Student: The target is pyrroloquinoline-quinone synthase, with this sequence: MFIQLLNRELDSLHLLKHQFYQSWNEGNLSLEALQIYAKEYYHHVAAFPRYISGIHSLCPNLKMRQVLLGNLIEEEQGDENHPELWQRFAEGLGVSRSDLREDAQINETQELVDGYFDIVRSGFAMGLGALYAYERQTPEVSKSKIEGLKKHYSIDDERSLQFFTVHMDADEWHSEECANLIADLNEEEQGKVMQGAKKGAKLLWGFLDGMMNAYAHC

The starting minibinder is: MITKEEALRRIEEKMAIAKEKGLRQAYFTAKRMNRLVKEKLTLESIEVLKRMADRAAQQPGADQELVEAIRELLKQLEARVRAEEAQ

Computed backbone of the complex, before any changes:
Amino acid sequence: MFIQLLNRELDSLHLLKHQFYQSWNEGNLSLEALQIYAKEYYHHVAAFPRYISGIHSLCPNLKMRQVLLGNLIEEEQGDENHPELWQRFAEGLGVSRSDLREDAQINETQELVDGYFDIVRSGFAMGLGALYAYERQTPEVSKSKIEGLKKHYSIDDERSLQFFTVHMDADEWHSEECANLIADLNEEEQGKVMQGAKKGAKLLWGFLDGMMNAYAHC
Amino acid sequence: MITKEEALRRIEEKMAIAKEKGLRQAYFTAKRMNRLVKEKLTLESIEVLKRMADRAAQQPGADQELVEAIRELLKQLEARVRAEEAQ
């Protein structure tokens, strides 16, 4: 019920509708644009486990925290954690690990990271909404990225694609977990979920606007 | 050699068991196997799957019988891939 309304509200900001990802799948982004994308987006990828940790810290319900802990472990534990896998992708594009640690070059990158932290620190329901806005799209977006990389950029090796393949492997697992947590919230909290989800979706969309403005059109 | 159709059937059974039991790493492993069998399975991808199965075996609450069933299926798939690449 509420999840269907939430999904309808988020659909206008689905990332695959954005011109940046459309250009990716048409092969219309230069290799340089992809390299800069990998450098800029790394800031979000590296921060993402900390977003989950922030949401977890505000969650008073132990069973809900255990769900978030499972997601956090998936993001951060071990030698093949998600930030490491992104670095492998970047190396496949010719971007060094030291380049990835450089400061963000466009304002929209910093706005994305700072904005996500602001949302997750605003309250559990707000943060859960922003998490859902990202997670619901991740398998489909990852599949689309892989298809574009293989077809237009000759990137087909497992090491370079692993970040995206693990997100496809997760399938709807993470979004279903988030949806189940959201369904257990009361109506007031679900209103905050909607607010956080819309803010999160707009931040993700704004990052792609920034990439387009800086490197695809300018 | 295991056929593609039989492999997919057994993989789907493992996916269903993993999902019912909430075993995310076993599920992710079986989901990757399903996709690779449908698309293209190579010796390199078999090695990735083995590492995924090892990770699934080491997680708290893992179902060791399920993981061993996945490993057995991987051995059969590896044999198939080796035979195909020898052609």
């Amino acid at each position: 019920m509420f999840i269907q309304l939430l999904n309808r509200e988020l659909d206008s900001l689905h990332l695959l509708k954005h011109q940046f990802y459309q250009s990716w799948n048409e092969g219309n982004l230069s290799l340089e644009a992809l390299q800069i994308y990998a450098k800029e987006y790394y800031h979000h990828v590296a921060a993402f486990p900390r977003y989950i940790s922030g949401i977890h810290s505000l969650c008073p319900n132990l069973k809900m925290r255990q769900v978030l802990l499972g997601n956090l472990i998936e993001e951060e534990q071990g030698d093949e954690n998600h930030p490491e896998l992104w670095q492998r992708f970047a190396e496949g594009l010719g971007v060094s690990r030291s380049d990835l640690r450089e400061d963000a070059q466009i304002n929209e990158t910093q706005e994305l990271v700072d904005g996500y932290f602001d949302i997750v620190r605003s309250g559990f329901a707000m943060g859960l909404g922003a998490l859902y806005a990202y997670e619901r799209q991740t398998p489909e977006v990852s599949k689309s990225k892989i298809e574009g990389l293989k077809k237009h950029y000759s990137i087909d090796d497992e090491r370079s694609l692993q970040f995206f393949t693990v997100h496809m492997d997760a399938d709807e697992w993470h979004s279903e977990e988030c949806a189940n947590l959201i369904a257990d919230l009361n109506e007031e909290e679900q209103g905050k979920v909607m607010q956080g989800a819309k803010k999160g979706a707009k931040l993700l969309w704004g990052f792609l606007d920034g990439m387009m403005n800086a490197y695809a059109h300018c | 050699m295991i056929t593609k159709e039989e492999a997919l059937r057994r993989i789907e059974e493992k996916m269903a068991i993993a999902k019912e039991k909430g075993l995310r790493q076993a599920y992710f492993t079986a989901k990757r196997m399903n996709r690779l069998v449908k698309e293209k399975l190579t010796l390199e991808s078999i090695e990735v799957l083995k590492r995924m199965a090892d990770r699934a075996a080491q997680q708290p609450g893992a179902d060791q019988e399920l993981v061993e069933a996945i490993r057995e299926l991987l051995k059969q798939l590896e044999a198939r891939v080796r035979a195909e690449e020898a052609q």

Tutor: Every structure and outcome here comes from computational prediction, and none has been tested experimentally.

Student: What happens with F28Y/L49I?

Tutor: Phe28, on the binder's second helix, lies against the target's Glu74, Asp169, Ala170 and Trp173. Leu49, on the third, makes no lasting target contact. The pair is predicted to improve binding and becomes the working design. Tyr28 keeps the ring's contacts and adds a hydrogen bond to Glu74, while Ile49 stays off the target. The binder's Arg24 gains a salt bridge to Glu74, though its Gln25 loses a hydrogen bond there and its Arg51 loses a salt bridge to the target's Glu80. This design alone can't tell us which swap matters.

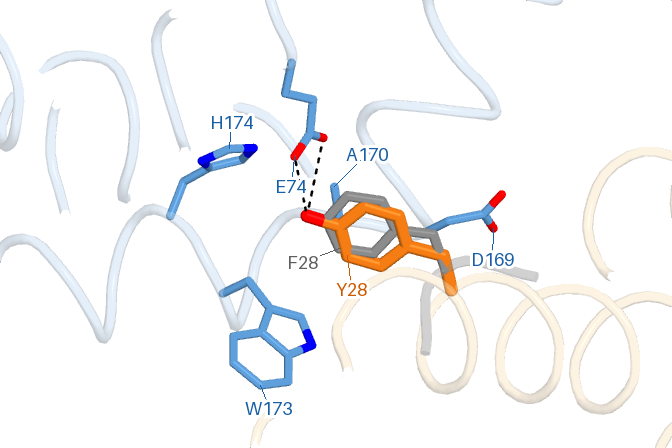
F28Y is shown with the target's Glu74, Asp169, Ala170, Trp173 and His174, with the old side chain gray, the new one orange and target residues blue. These views use one predicted model apiece and draw its polar contacts as dashes; some don't hold up in repeat predictions, and the text doesn't count them.

Student: What about E85A?

Tutor: Glu85 sits on the binder's fourth helix, without a steady target contact. The swap is predicted to be harmless but no help, so it isn't kept. Alanine makes no steady contact either, which probably explains the indifference.

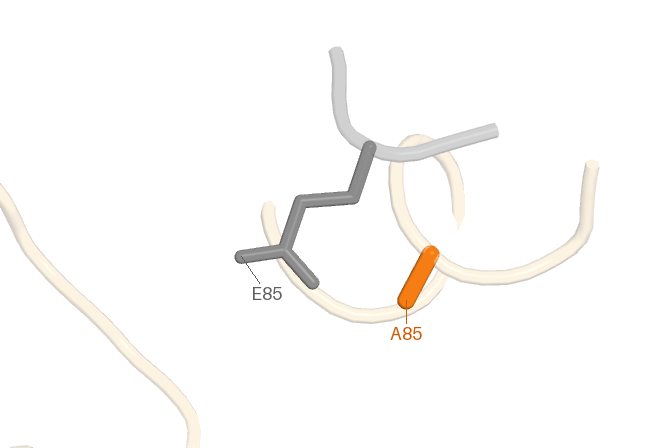
E85A is shown, with no target residue near enough to draw.

Student: And V48L?

Tutor: Val48, on the binder's third helix, rests against the target's Glu158. Predicted binding is essentially unchanged, and valine stays. Leucine touches the same glutamate, so its extra carbon seems to find nothing new.

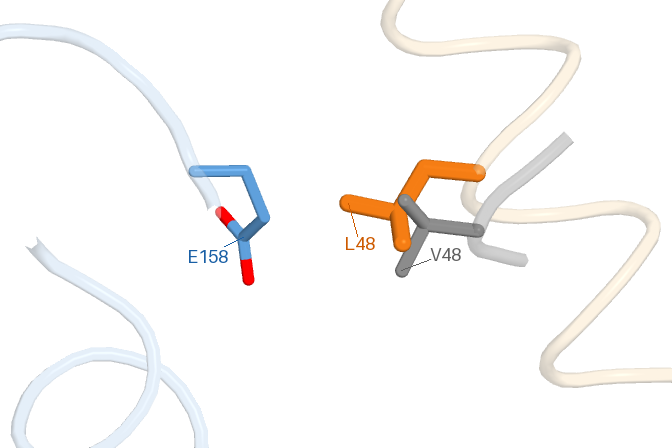
V48L is shown beside the target's Glu158.

Student: How does A18E/K31F fare?

Tutor: Ala18, on the binder's first helix, only grazes the target's Trp173. Lys31, on the second, leans on the target's Asp169. This pair is predicted to impair binding severely and is dropped. No reliable bound arrangement emerges, so there are no new contacts to read. Adding a negative charge and removing a positive one may suit this acidic surface poorly, but either swap could be responsible.

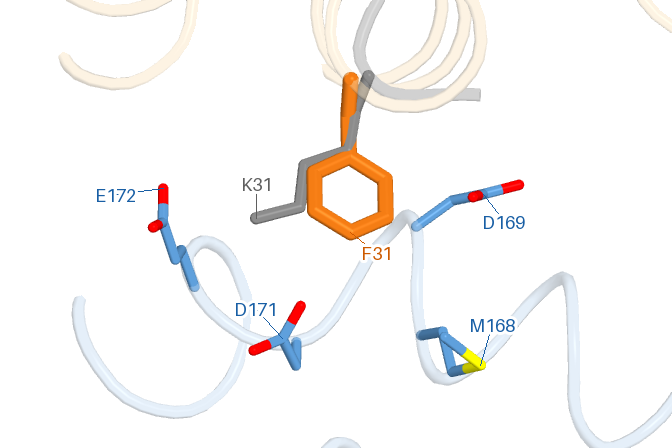
K31F, laid onto the earlier design's pose, is shown with the target's Met168, Asp169, Asp171 and Glu172.

Student: What does Y28F do on its own?

Tutor: The binder's Tyr28 hydrogen-bonds to the target's Glu74 and also touches Asp169, Ala170 and Trp173. Reverting it is predicted to be harmless, with no gain, so the working design keeps tyrosine. Phenylalanine retains the packing. Glu74 trades its salt bridge with the binder's Arg24 for a hydrogen bond with Gln25, which may compensate for the missing hydroxyl.

That makes it hard to credit the earlier gain to the hydroxyl. L49I may have contributed, although the contacts don't explain how.

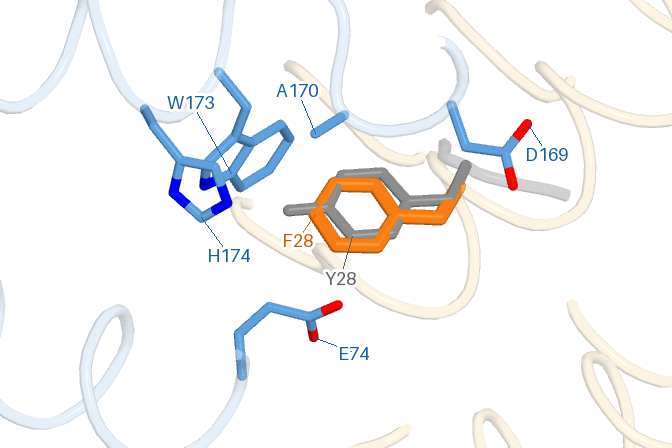
Y28F is shown among the target's Glu74, Asp169, Ala170, Trp173 and His174.

Student: What comes of A18V/K31E?

Tutor: Again, the binder's Ala18 brushes the target's Trp173, and its Lys31 lies against Asp169. The predicted harm is large, and both swaps are discarded. The binder has no dependable placement. Glutamate at 31 would face the target's Asp169, Asp171 and Glu172, so repulsion is plausible. Both pairs that change Ala18 also enlarge it, however, so crowding there could contribute.

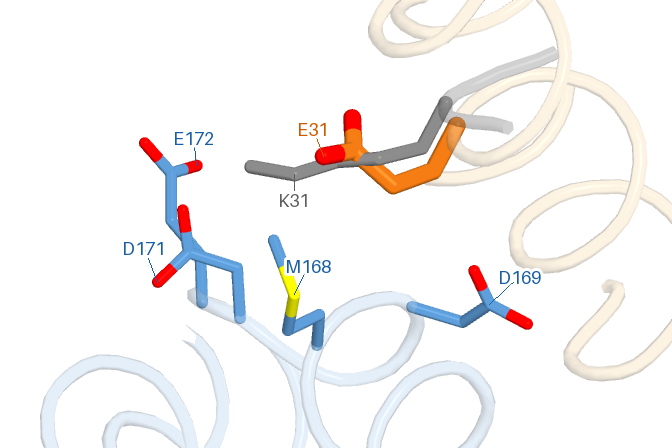
K31E is shown near the target's Met168, Asp169, Asp171 and Glu172.

Student: And R24E/K31M?

Tutor: Arg24, on the binder's second helix, forms salt bridges with the target's Glu74 and Glu177, hydrogen-bonds to the Gly70 backbone, and lies against Gly70 and Trp173. The binder's Lys31 touches Asp169. Together the swaps are predicted to be very harmful, so the working design stands. The modelled pose becomes uncertain. A carboxylate between two target glutamates is a likely cause, though methionine's share can't be separated out.

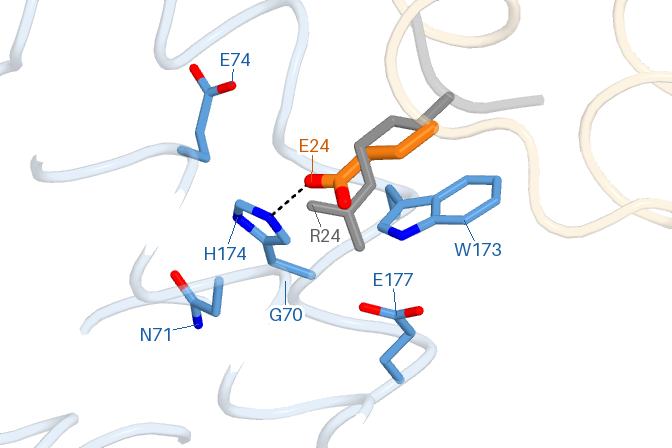
R24E is shown with the target's Gly70, Asn71, Glu74, Trp173, His174 and Glu177.

Student: What about R35Q?

Tutor: Arg35, farther along that binder helix, rests on the target's Met168 and forms a salt bridge with Asp169. This single swap is predicted to impair binding sharply, and arginine stays. Glutamine hardly reaches either residue. It is polar but shorter and uncharged, which suggests that this position needs arginine's reach, its charge, or both.

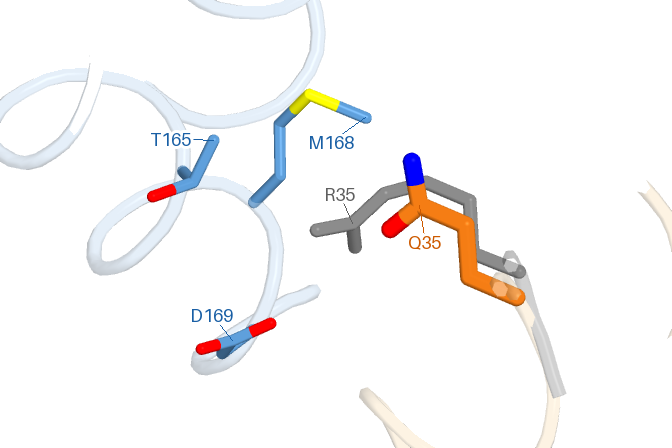
R35Q is shown beside the target's Thr165, Met168 and Asp169.

Student: How does R24Y/R32G turn out?

Tutor: The binder's Arg24 links the target's Glu74 and Glu177 and contacts Gly70 and Trp173. Arg32, also on the second helix, forms salt bridges with the target's Glu158 and Asp169 and a hydrogen bond with Thr165. Predicted binding suffers badly, and the pair is set aside. No trustworthy pose is found. Neither replacement can make a salt bridge, and glycine tends to loosen helices, so several causes are possible.

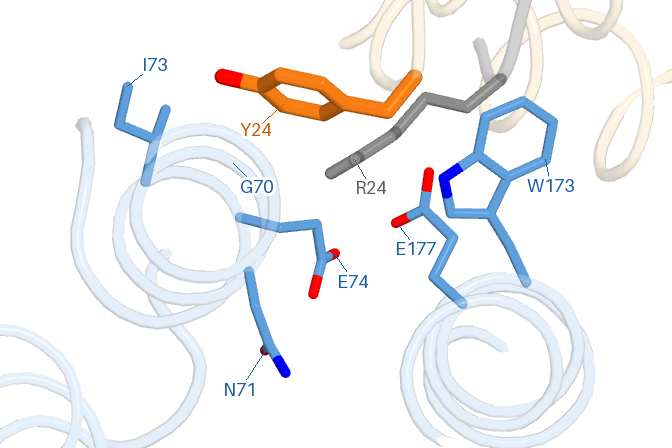
R24Y is shown with the target's Gly70, Asn71, Ile73, Glu74, Trp173 and Glu177.

Student: What happens with Q25F/K31S?

Tutor: Gln25, on the binder's second helix, has no lasting target contact in the working design, and Lys31 sits against the target's Asp169. The pair is predicted to be helpful, and both swaps join the working design. Phe25 settles against the target's Ile73 and Glu74, plausibly covering exposed nonpolar surface. Ser31 still touches Asp169 and hydrogen-bonds to its backbone, a job that suits a short hydroxyl side chain.

Neither swap is isolated, but position 31 evidently can do without a positive charge here. Losing lysine's charge is therefore unlikely to be the whole explanation for the earlier designs that changed it.

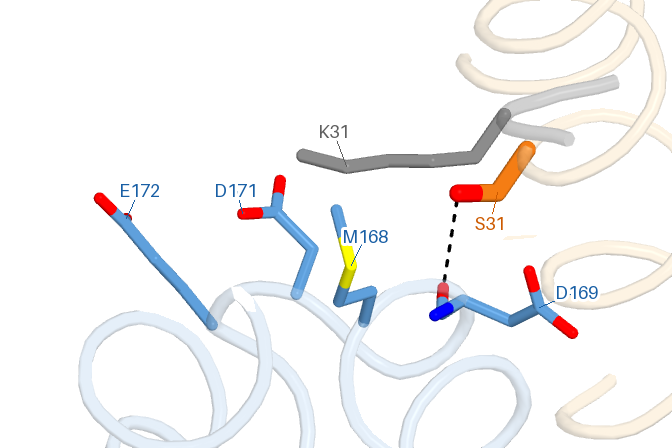
K31S is shown with the target's Met168, Asp169, Asp171 and Glu172.

Student: And Q59Y?

Tutor: Gln59, in a binder loop after the third helix, makes only glancing contact with the target's Ile73 and Gln77. An improvement in binding is predicted, so tyrosine is carried forward. Tyr59 lies against Ile73, which the binder's Phe25 also touches. A broad ring probably covers that hydrophobic side chain better than an amide can.

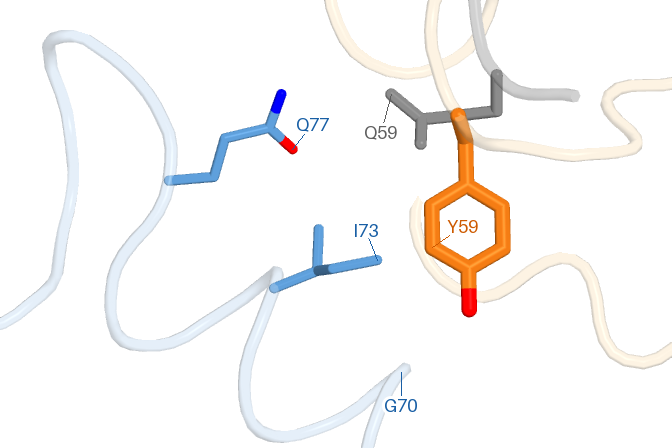
Q59Y is shown near the target's Gly70, Ile73 and Gln77.

Student: What does R32D/R35F do?

Tutor: The binder's Arg32 engages the target's Glu158, Thr165 and Asp169, while its Arg35 pairs with Asp169 and rests on Met168. Replacing both is predicted to be strongly harmful, and neither swap is kept. The complex has no reliable arrangement. Aspartate would bring negative charge toward acidic partners, and phenylalanine, though it might suit methionine, cannot replace a salt bridge.

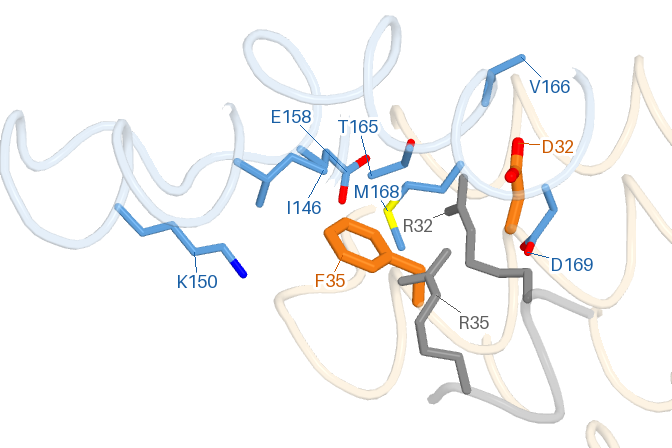
R32D/R35F is shown with the target's Ile146, Lys150, Glu158, Thr165, Val166, Met168 and Asp169.

Student: How about Y28F/V48K?

Tutor: The binder's Tyr28 now hydrogen-bonds to the target's Glu74 and His174, besides touching Asp169, Ala170 and Trp173. Its Val48 rests against Glu158. This combination is predicted to impair binding greatly, so the working design is unchanged.

Lys48 forms a salt bridge with Glu158, but the binder's Arg32 loses its bonds to Glu158 and Thr165. Phe28 lacks the hydrogen bonds and the Asp169 contact, and Tyr59 comes off Ile73. New contacts from the binder's Tyr27 to Asp171 and Arg35 to Thr165 apparently don't compensate. Lysine may be competing with Arg32 for the same glutamate. Still, Y28F was neutral only in an earlier design, when Gln25 could step in, so it may share the blame.

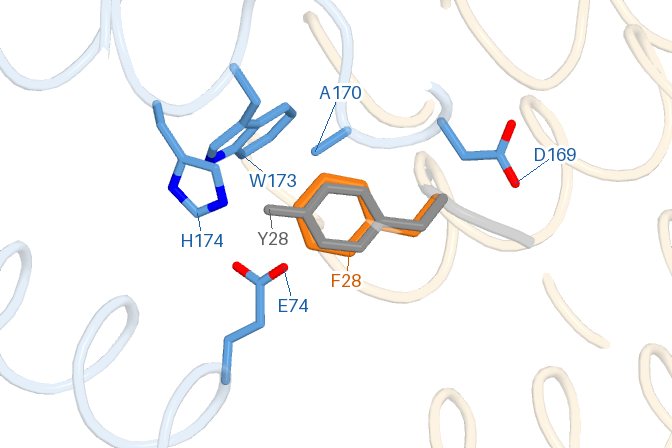
Y28F is shown with the target's Glu74, Asp169, Ala170, Trp173 and His174.

Student: What about R55T?

Tutor: Arg55, on the binder's third helix, hydrogen-bonds to the target backbone at Ile73, Glu74 and Gln77. The swap is predicted to be harmful and is not adopted. Threonine makes no steady target contact, and the binder's Tyr59 loses its hold on Ile73. Threonine is probably too short to reach those backbone carbonyls, and arginine may also help keep the nearby loop in place.

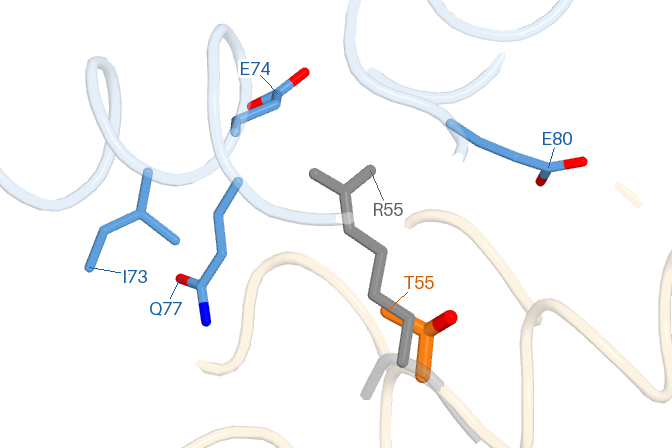
R55T is shown near the target's Ile73, Glu74, Gln77 and Glu80.

Student: And R32N/R55E?

Tutor: The binder's Arg32 holds the target's Glu158, Thr165 and Asp169, and its Arg55 bonds to the backbone of Ile73, Glu74 and Gln77. A large loss of binding is predicted, and the pair is rejected. The binder's placement is too uncertain to give contacts. Asparagine lacks arginine's length and charge, and glutamate cannot donate hydrogen bonds to carbonyls, so both may contribute.

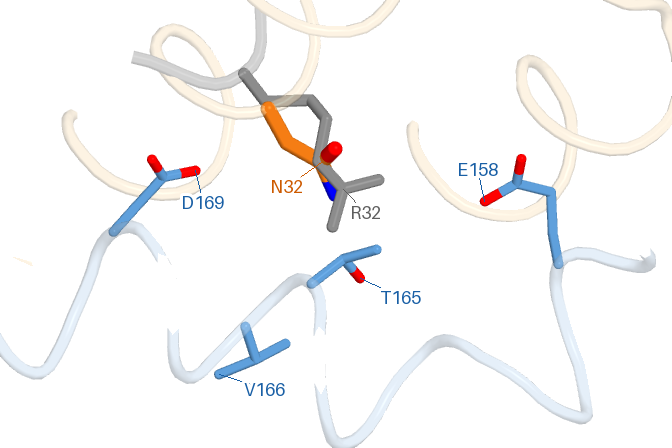
R32N is shown with the target's Glu158, Thr165, Val166 and Asp169.

Student: Which design is best overall?

Tutor: The one carrying Q25F/F28Y/K31S/L49I/Q59Y. It is predicted to bind far better than the start, and its interface is modelled with confidence. Its sequence is: MITKEEALRRIEEKMAIAKEKGLRFAYYTASRMNRLVKEKLTLESIEVIKRMADRAAQYPGADQELVEAIRELLKQLEARVRAEEAQ

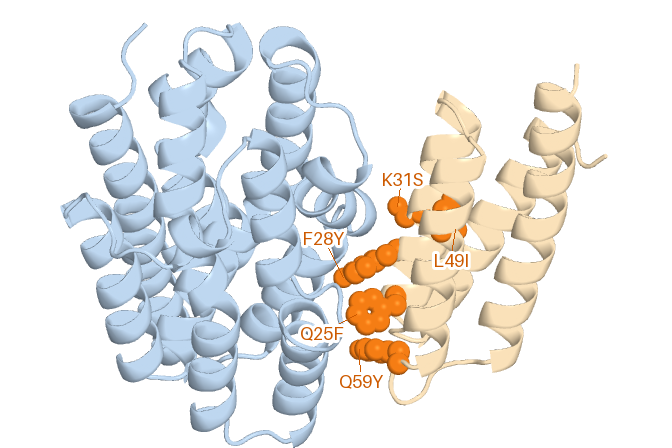
The whole final complex is shown with the target pale blue, the binder pale orange and the side chains that differ from the start as orange spheres.

Student: So what does this target want from a binder?

Tutor: The predictions favor long, positively charged side chains against its acidic surface, mostly from the binder's second helix. Arg24 pairs with the target's Glu74 and Glu177, Arg32 with Glu158 and Asp169, and Arg35 with Asp169, while Arg55 reaches the target backbone. Single swaps support Arg35 and Arg55; the evidence for Arg24 and Arg32 comes from paired swaps. The binder's Lys19 and Arg51 also pair with the target's Glu176 and Glu80, but were never varied.

They also favor aromatic rings at binder position 28, against the target's Ala170 and Trp173, and at 59 and probably 25, over Ile73. Small, polar serine fits at 31, and either valine or leucine serves at 48.

They argue against shortening the interface arginines, placing acidic residues opposite the target's carboxylates and, less certainly, enlarging the binder's Ala18 or adding a lysine at 48 that competes for Arg32's partner.